Substitutions in a nanobody directed at Mini-ribonuclease 3

A glutamate near the C-terminus of Mini-ribonuclease 3 offered a binder two kinds of surface: a charged tip for hydrogen bonding and a short hydrocarbon stem for packing. It lay within a site of helices and loops, against which a nanobody was varied. All structures and outcomes described here were computed, and none rests on a binding measurement.

The target sequence was: MALTVLSEHEAGAYSPNVLAFYGDCVYELLVRREVVLRGNTNAGRLHDLAVEQVRASYQSKAVDVIEPMLTERETDILRRGRNAGGISVPKSAKPSEYRRATALETLFGYLSLSGQEERIEMLFSAICEALPV

The starting nanobody, numbered sequentially rather than by an antibody scheme, was: QLQLVESGGGLVQPGGSLRLSCAASGFTFSSYIMAWVRQPHGKGLEYIATILTDGSKKYYSDSVKGRFTISRDNAKNTLYLQMNSLKPEDTAMYYCARLPGKDGPPTTYKGQGTQVTVSS

A model of the two together, with the target as the first chain:
């Protein structure tokens, strides 16, 4: 099934919170695929591995890993996600980490909506390699 | 002390080739993702290539894909960039970069750079 692909301009026109809403799913799909393909373990262990990689503290470090690899456009998207208003930070999360995690999801949402699957693979692979769990 | 020392730059004609090297010391080289970035005069940094810790996967920006090859020799603590089919727009200062890792500082460390000039 082929999904509709937006131009970079069209995808970038969505608000950061909308991009992060979708990007949350995109990023979690990548994490879940990675832990499944990694190895032979029960579903409880897979869940624990996935949770570690989607928490705000991990995603905040992931931003540090990929930031030197980003284009000017992608850096702008990330910054917009980090600076978006109307974000409710959970009490269990540090505000700065949560905002950076949201920025990461904004970027992945943007890349996915604009059909940049090779770029997603490159960035996600770098994150997993730099921050093994 | 942590050091990244780039070498191999120079003046070359369009269509030519150069091989850059980056000697690493003061950290466990094999534990870090490494990259090459470049800075054309008067412009910002441009990402060009990344190589994973064991060299198993390599990634390139669209501007250099098919022309440049990144490689590493973990036994020699050395990162390489083979540059073929060079164009005037490849003229820049080239930097070896160490990306953040799990056990290191959260910042990218960049060397002093080596100049590559492509001119007829």
């Amino acid at each position: 099934m082929a999904l509709t692909v937006l131009s970079e301009h069209e995808a970038g026109a969505y608000s950061p919170n909308v991009l992060a809403f979708y990007g949350d799913c995109v990023y979690e799909l990548l994490v879940r695929r990675e832990v499944v393909l990694r190895g032979n373990t029960n579903a409880g262990r897979l869940h624990d591995l996935a949770v570690e990689q989607v928490r705000a503290s991990y995603q905040s470090k992931a931003v540090d890993v990929i930031e030197p690899m980003l284009t000017e456009r992608e850096t702008d998207i990330l910054r917009r996600g980090r600076n978006a208003g109307g974000i409710s930070v959970p009490k269990s999360a540090k505000p700065s980490e949560y905002r950076r995690a949201t920025a990461l999801e904004t970027l992945f949402g943007y890349l996915s909506l604009s059909g940049q699957e090779e770029r997603i693979e490159m960035l996600f692979s770098a994150i997993c390699e730099a921050l093994p769990v | 002390q942590l050091q990244l020392v780039e070498s191999g730059g120079g003046l070359v004609q369009p269509g030519g080739s150069l091989r850059l090297s980056c000697a690493a010391s003061g950290f466990t080289f094999s534990s870090y993702i490494m990259a090459w970035v470049r800075q054309p005069h008067g412009k910002g940094l441009e990402y060009i290539a990344t190589i994973l810790t064991d060299g198993s996967k390599k990634y390139y920006s669209d501007s250099v894909k098919g022309r440049f090859t990144i490689s590493r020799d973990n036994a020699k603590n050395t990162l390489y960039l083979q540059m073929n089919s060079l164009k005037p727009e490849d003229t820049a200062m080239y930097y070896c970069a160490r990306l953040p890792g799990k056990d290191g500082p959260p910042t990218t460390y960049k060397g002093q750079g080596t100049q590559v000039t492509v001119s007829s």

Binder residues Ile33, Leu52 and Thr53 gathered around that glutamate, Glu129, while others met the target loops carrying Pro68, Met69 and Pro132. Each trial modified the current lead, initially the starting design, and substitutions were carried forward only where stated.

The first trial, Y59T, replaced a binder tyrosine that lay against target Met122 and hydrogen-bonded to Ser125. The predicted outcome, compared with the current lead, was a loss. Threonine still touched Met122 but hydrogen-bonded to target Arg119 instead, an exchange that apparently did not repay the missing ring and Ser125 bond.

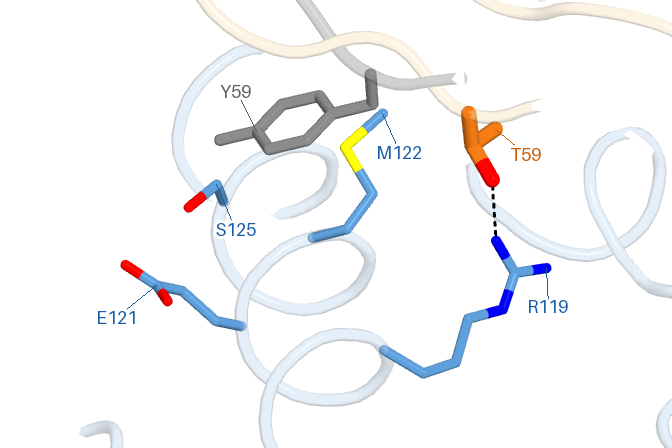
Y59T is shown near target Arg119, Met122 and Ser125, with the old side chain gray, the new one orange and target residues blue. Dashes in these pictures mark polar contacts in a single prediction; only those that persist from model to model count as bonds in the text.

L52K/Y59V changed the same tyrosine along with binder Leu52, which rested on target Glu129. Engagement was predicted to be severely impaired, and no reliable pose emerged. Both positions gave up side chains well suited to packing, but their effects could not be separated.

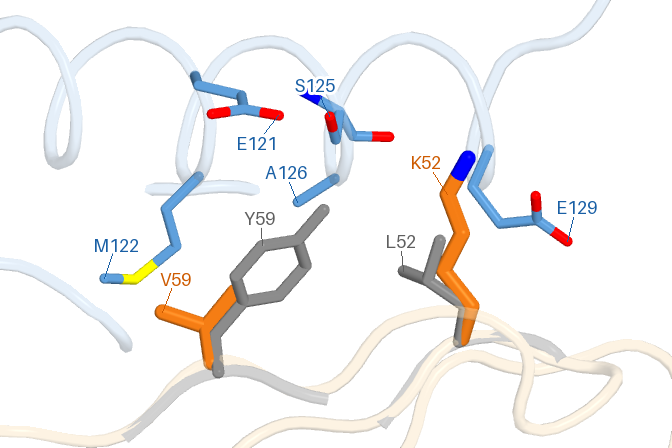
L52K/Y59V is overlaid on the earlier design's pose beside target Met122, Ser125 and Glu129.

I33L altered a binder isoleucine that sat against target Ala126, Glu129 and Ala130. Judged against the current lead, it conferred improved predicted binding and was carried forward. Leucine touched the same residues, so the contacts alone did not explain the gain. Branching farther from the backbone may have suited the shallow surface formed by the alanines.

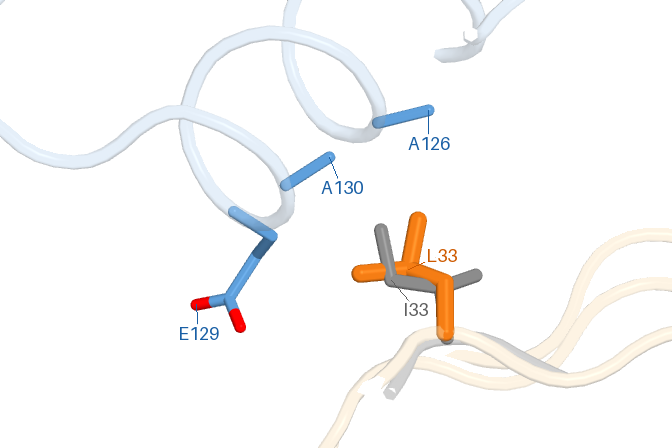
I33L is shown against target Ala126, Glu129 and Ala130.

P100I replaced the binder proline lying on target Asp64 and Val65. Predicted binding worsened sharply, and the nanobody could not be placed with confidence. Proline restricts the backbone, so it may have held this binder loop in a shape that isoleucine could not maintain.

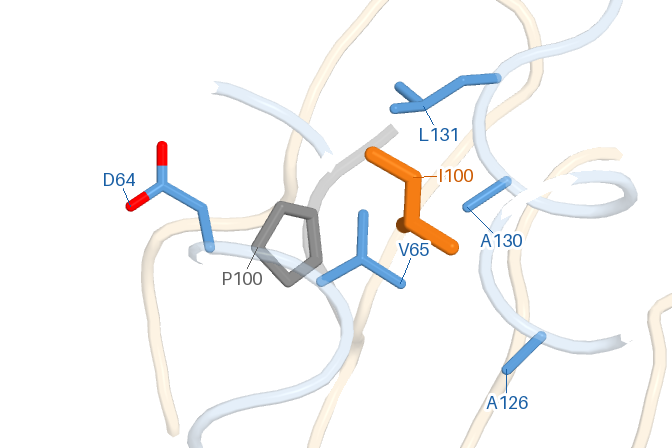
P100I is overlaid on the earlier design's pose near target Asp64, Val65 and Leu131.

G101E added an acidic side chain where the binder's glycine only grazed target Ala130 and Leu131. The computed outcome was a loss. Glutamate remained equally marginal, although binder Tyr47 gained contact with target Met122, and Tyr59 with Ser125. These contacts did not explain the decline, which perhaps reflected the loss of glycine's backbone freedom.

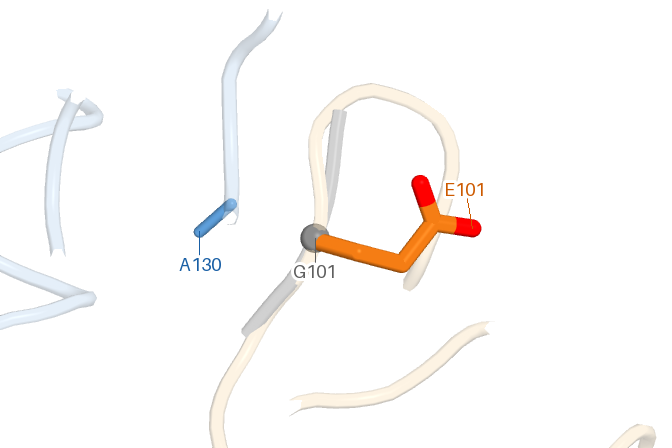
G101E is shown beside target Ala130.

L33F put an aromatic ring in place of the binder leucine covering target Ala126, Glu129 and Ala130. Engagement was expected to be greatly impaired, and no dependable pose was found. A space that accommodated isoleucine and leucine was probably too tight for phenylalanine.

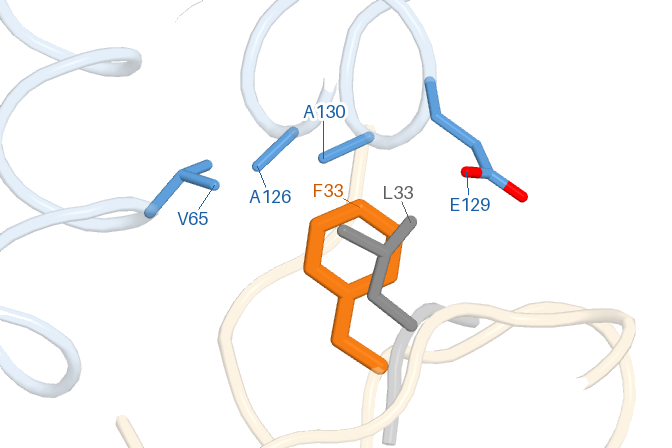
L33F is shown with target Val65, Ala126, Glu129 and Ala130.

L33I/T53S reverted that leucine and trimmed binder Thr53, which hydrogen-bonded to target Glu129. Relative to the current lead, the pair conferred diminished predicted binding. Ser53 kept the bond and also lay against Glu129, whereas Ile33 no longer reached target Ala130. The earlier advantage of leucine made the reversion a plausible cause, though serine's effect was not isolated.

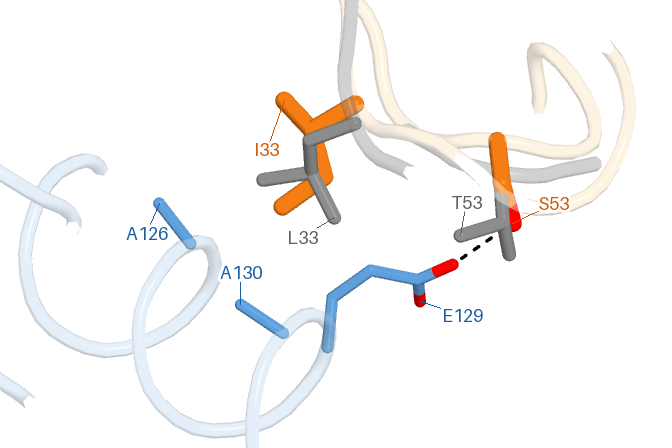
L33I/T53S is shown against target Ala126, Glu129 and Ala130.

T108N exchanged the binder threonine resting on target Pro68. Modelled binding worsened. Asparagine still met Pro68, but binder Lys102 lost its contact with target Leu131. A polar amide was probably a poorer partner for the proline ring than threonine's methyl group.

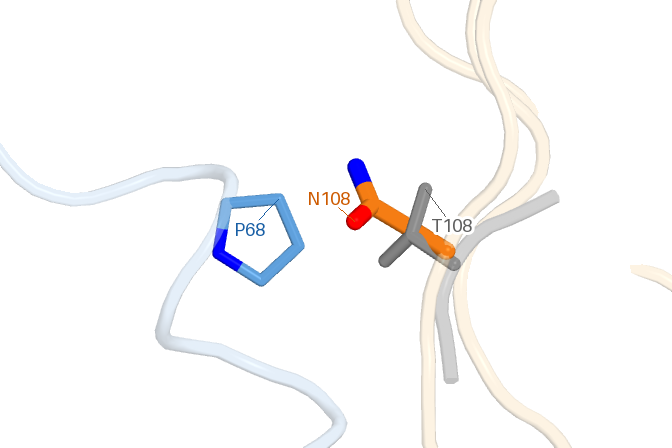
T108N is shown beside target Pro68.

K102P replaced a binder lysine that touched target Leu131 and Pro132, hydrogen-bonded to the Pro132 backbone and shared a backbone-to-backbone hydrogen bond with Ala130. The predicted result was a loss. Proline retained only a faint contact with Ala130. Lacking both a backbone amide hydrogen and lysine's reach, it presumably could not hold the target's tail.

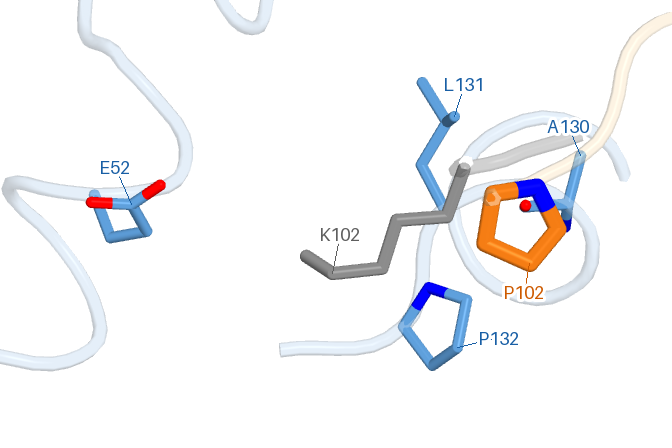
K102P is shown near target Ala130, Leu131 and Pro132.

T53L/P106G changed the binder threonine bonded to target Glu129 and a binder proline lying against target Asp64. Engagement was predicted to be enhanced, and the variant became the current lead. Leu53 packed along Glu129 and hydrogen-bonded to it through the backbone, while binder Leu52 gained contacts with target Ser125 and Ala126. Gly106 merely brushed Asp64. Closer packing along the helix was a plausible explanation, but a freer loop could also have contributed, and neither substitution was tried alone.

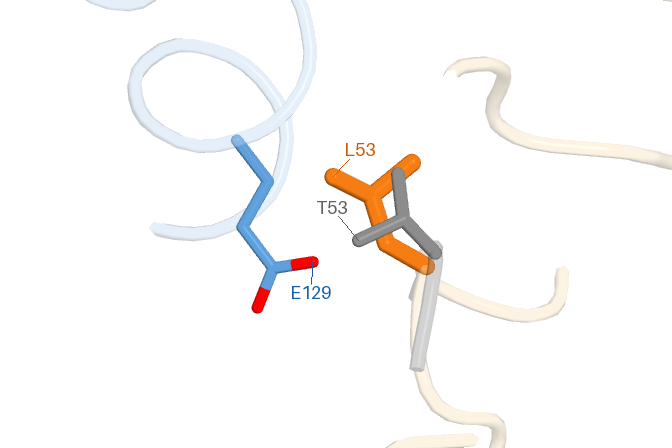
T53L is shown beside target Glu129.

P100G/G101Y removed the binder proline on target Asp64 and Val65 and enlarged the glycine skirting target Ala130 and Leu131. Judged against the current lead, it conferred greatly diminished predicted binding, with no trustworthy pose. This agreed with the earlier single substitutions at both positions and suggested that the loop depended on a rigid proline followed by a flexible glycine.

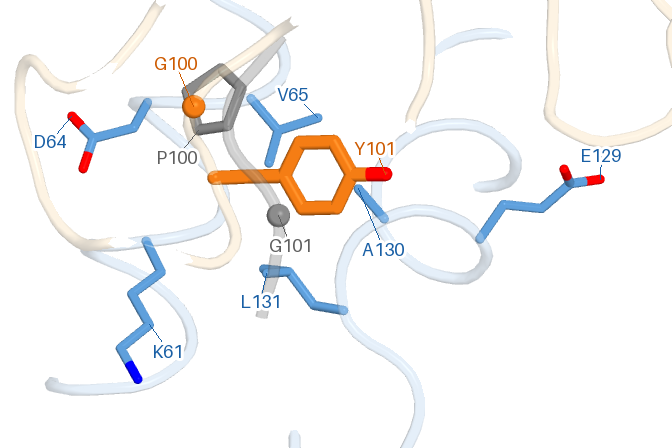
P100G/G101Y is overlaid on the earlier design's pose near target Asp64, Val65, Ala130 and Leu131.

T50L/G106Y enlarged binder Thr50, which touched target Met69, and Gly106, which scarcely met target Asp64. The computed outcome was a loss. Leu50 reached target Met122 as well as Met69, and binder Thr108 settled against target Pro68, but Tyr106 found no stable partner. Meanwhile, binder Leu52 lost its packing against Ser125 and Ala126, as did Leu53 against Glu129. Added bulk at either position may have shifted the binder away from that helix.

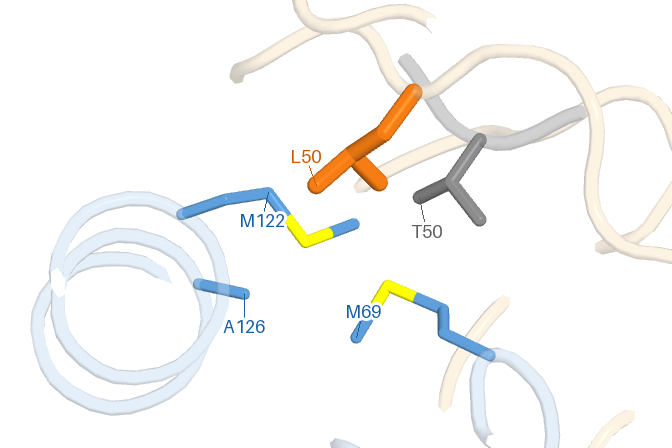
T50L is shown with target Met69, Met122 and Ala126.

T108N was then tried in the newer background, where the binder threonine only grazed target Pro68. Engagement was predicted to be severely impaired. Asparagine made the same faint contact, leaving the size of the loss unexplained. Since the substitution was unfavorable in both backgrounds, threonine may also have supported the binder's own loop.

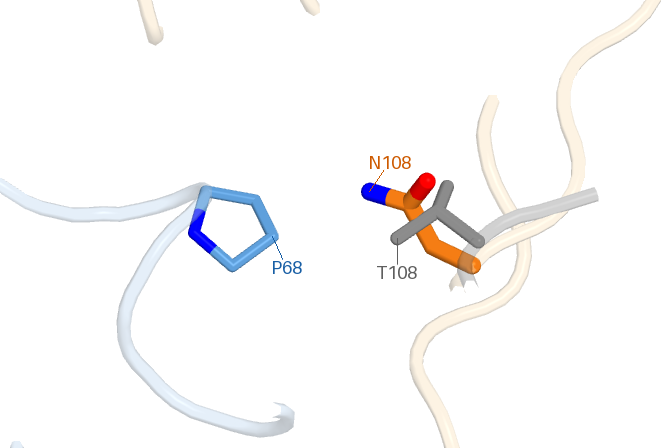
T108N is shown next to target Pro68.

L52V shortened the binder leucine spanning target Ser125, Ala126 and Glu129. It conferred essentially no change in predicted binding, and the current lead was retained. Valine touched only Glu129, and binder Leu53 lost its bond and packing there. Elsewhere, binder Tyr59 gained a hydrogen bond to Ser125 and Thr108 a firmer contact with target Pro68, which may have offset those losses.

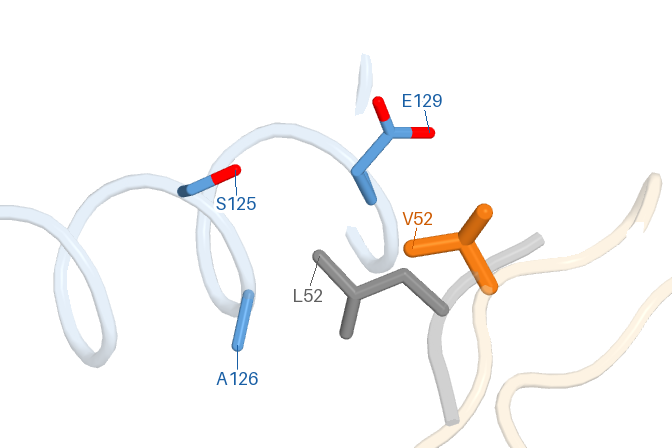
L52V is shown against target Ser125, Ala126 and Glu129.

K102V replaced the binder lysine that lay on target Pro132 and hydrogen-bonded to the backbones of Ala130 and Pro132. Predicted binding worsened. Valine touched target Leu131 but made neither bond. Because valine has the amide hydrogen that proline lacks, lysine's side chain seemed to matter too, perhaps by aligning the two backbones.

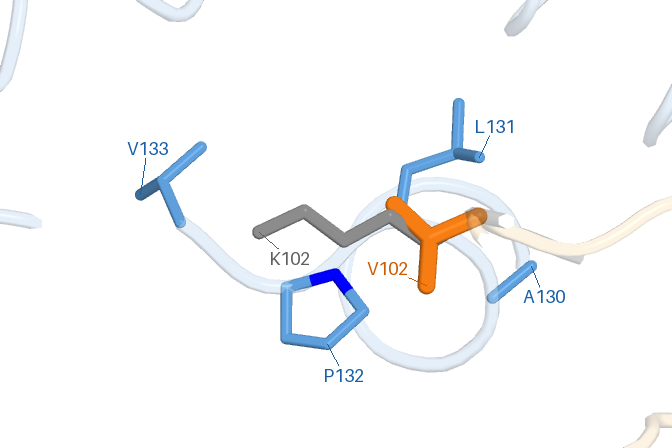
K102V is shown near target Ala130, Leu131, Pro132 and Val133.

Y59F/K102T changed the same lysine and removed the hydroxyl from binder Tyr59, which rested on target Met122. The modelled outcome was a loss. Phe59 met target Met69 instead, while binder Tyr47 and Leu99 both lost contact with that methionine. Thr102, like valine, touched only Leu131. The missing bonds to the tail probably contributed, although phenylalanine's share remained unknown.

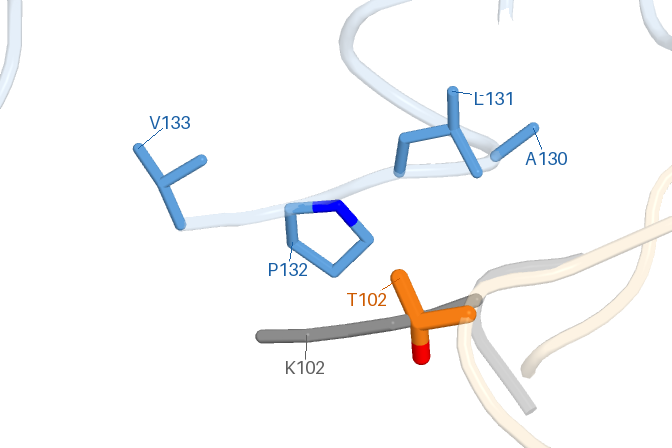
K102T is shown near target Ala130, Leu131, Pro132 and Val133.

Y59D placed a short acidic side chain where the binder tyrosine lay against target Met122. Engagement was predicted to be greatly enhanced, and the variant became the current lead. Asp59 formed a salt bridge with target Arg119 and touched both Met69 and Met122, although binder Leu33 lost contact with Glu129, and Leu99 with Met69. Neutral threonine had reached Arg119 without benefit in the starting background, which suggested that the complementary charge was what mattered.

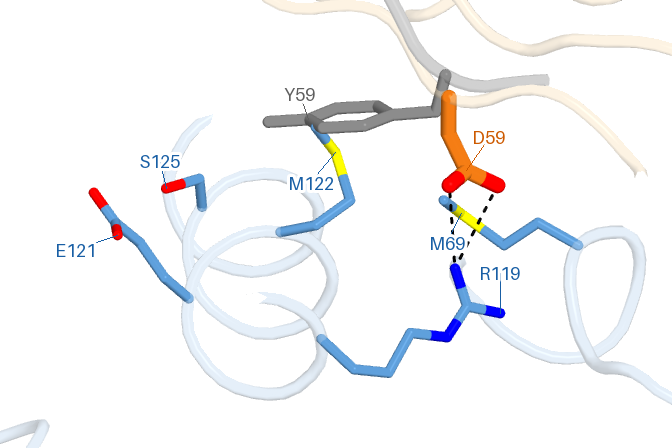
Y59D is shown with target Met69, Arg119, Met122 and Ser125.

The best design overall thus carried I33L/T53L/Y59D/P106G. It was predicted to bind far better than the starting nanobody, and its interface was modelled with confidence.

Its sequence was: QLQLVESGGGLVQPGGSLRLSCAASGFTFSSYLMAWVRQPHGKGLEYIATILLDGSKKDYSDSVKGRFTISRDNAKNTLYLQMNSLKPEDTAMYYCARLPGKDGPGTTYKGQGTQVTVSS

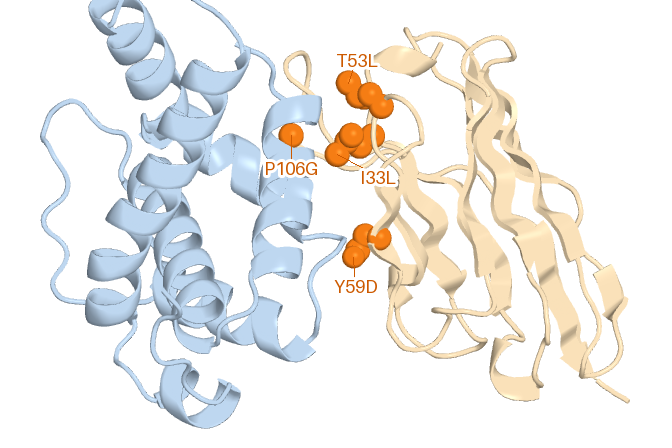
The whole final complex is shown with the target pale blue, the binder pale orange and side chains differing from the start as orange spheres.

Taken together, the predictions favored a binder that followed the target helix from Arg119 to Ala130, pairing charge at one end and packing aliphatic side chains along the rest. In the binder, this meant aspartate at position 59 opposite Arg119, leucine at 33 over Ala126 and Ala130, and leucine at 53 against Glu129, the last introduced together with glycine at 106. Position 52 accepted leucine or valine. Binder Lys102 held the target's tail through backbone hydrogen bonds, and Pro100 covered Asp64 and Val65. Binder Tyr47, Thr50 and Leu99 met the loop bearing Pro68 and Met69, while Lys57 hydrogen-bonded to target Ser125.

The predictions disfavored phenylalanine at binder position 33, threonine at 59, asparagine at 108, shorter replacements for Lys102 and disturbance of Pro100 or Gly101. Lysine at 52 and extra bulk at 50 and 106 were also suspect, though each was tried only alongside another substitution.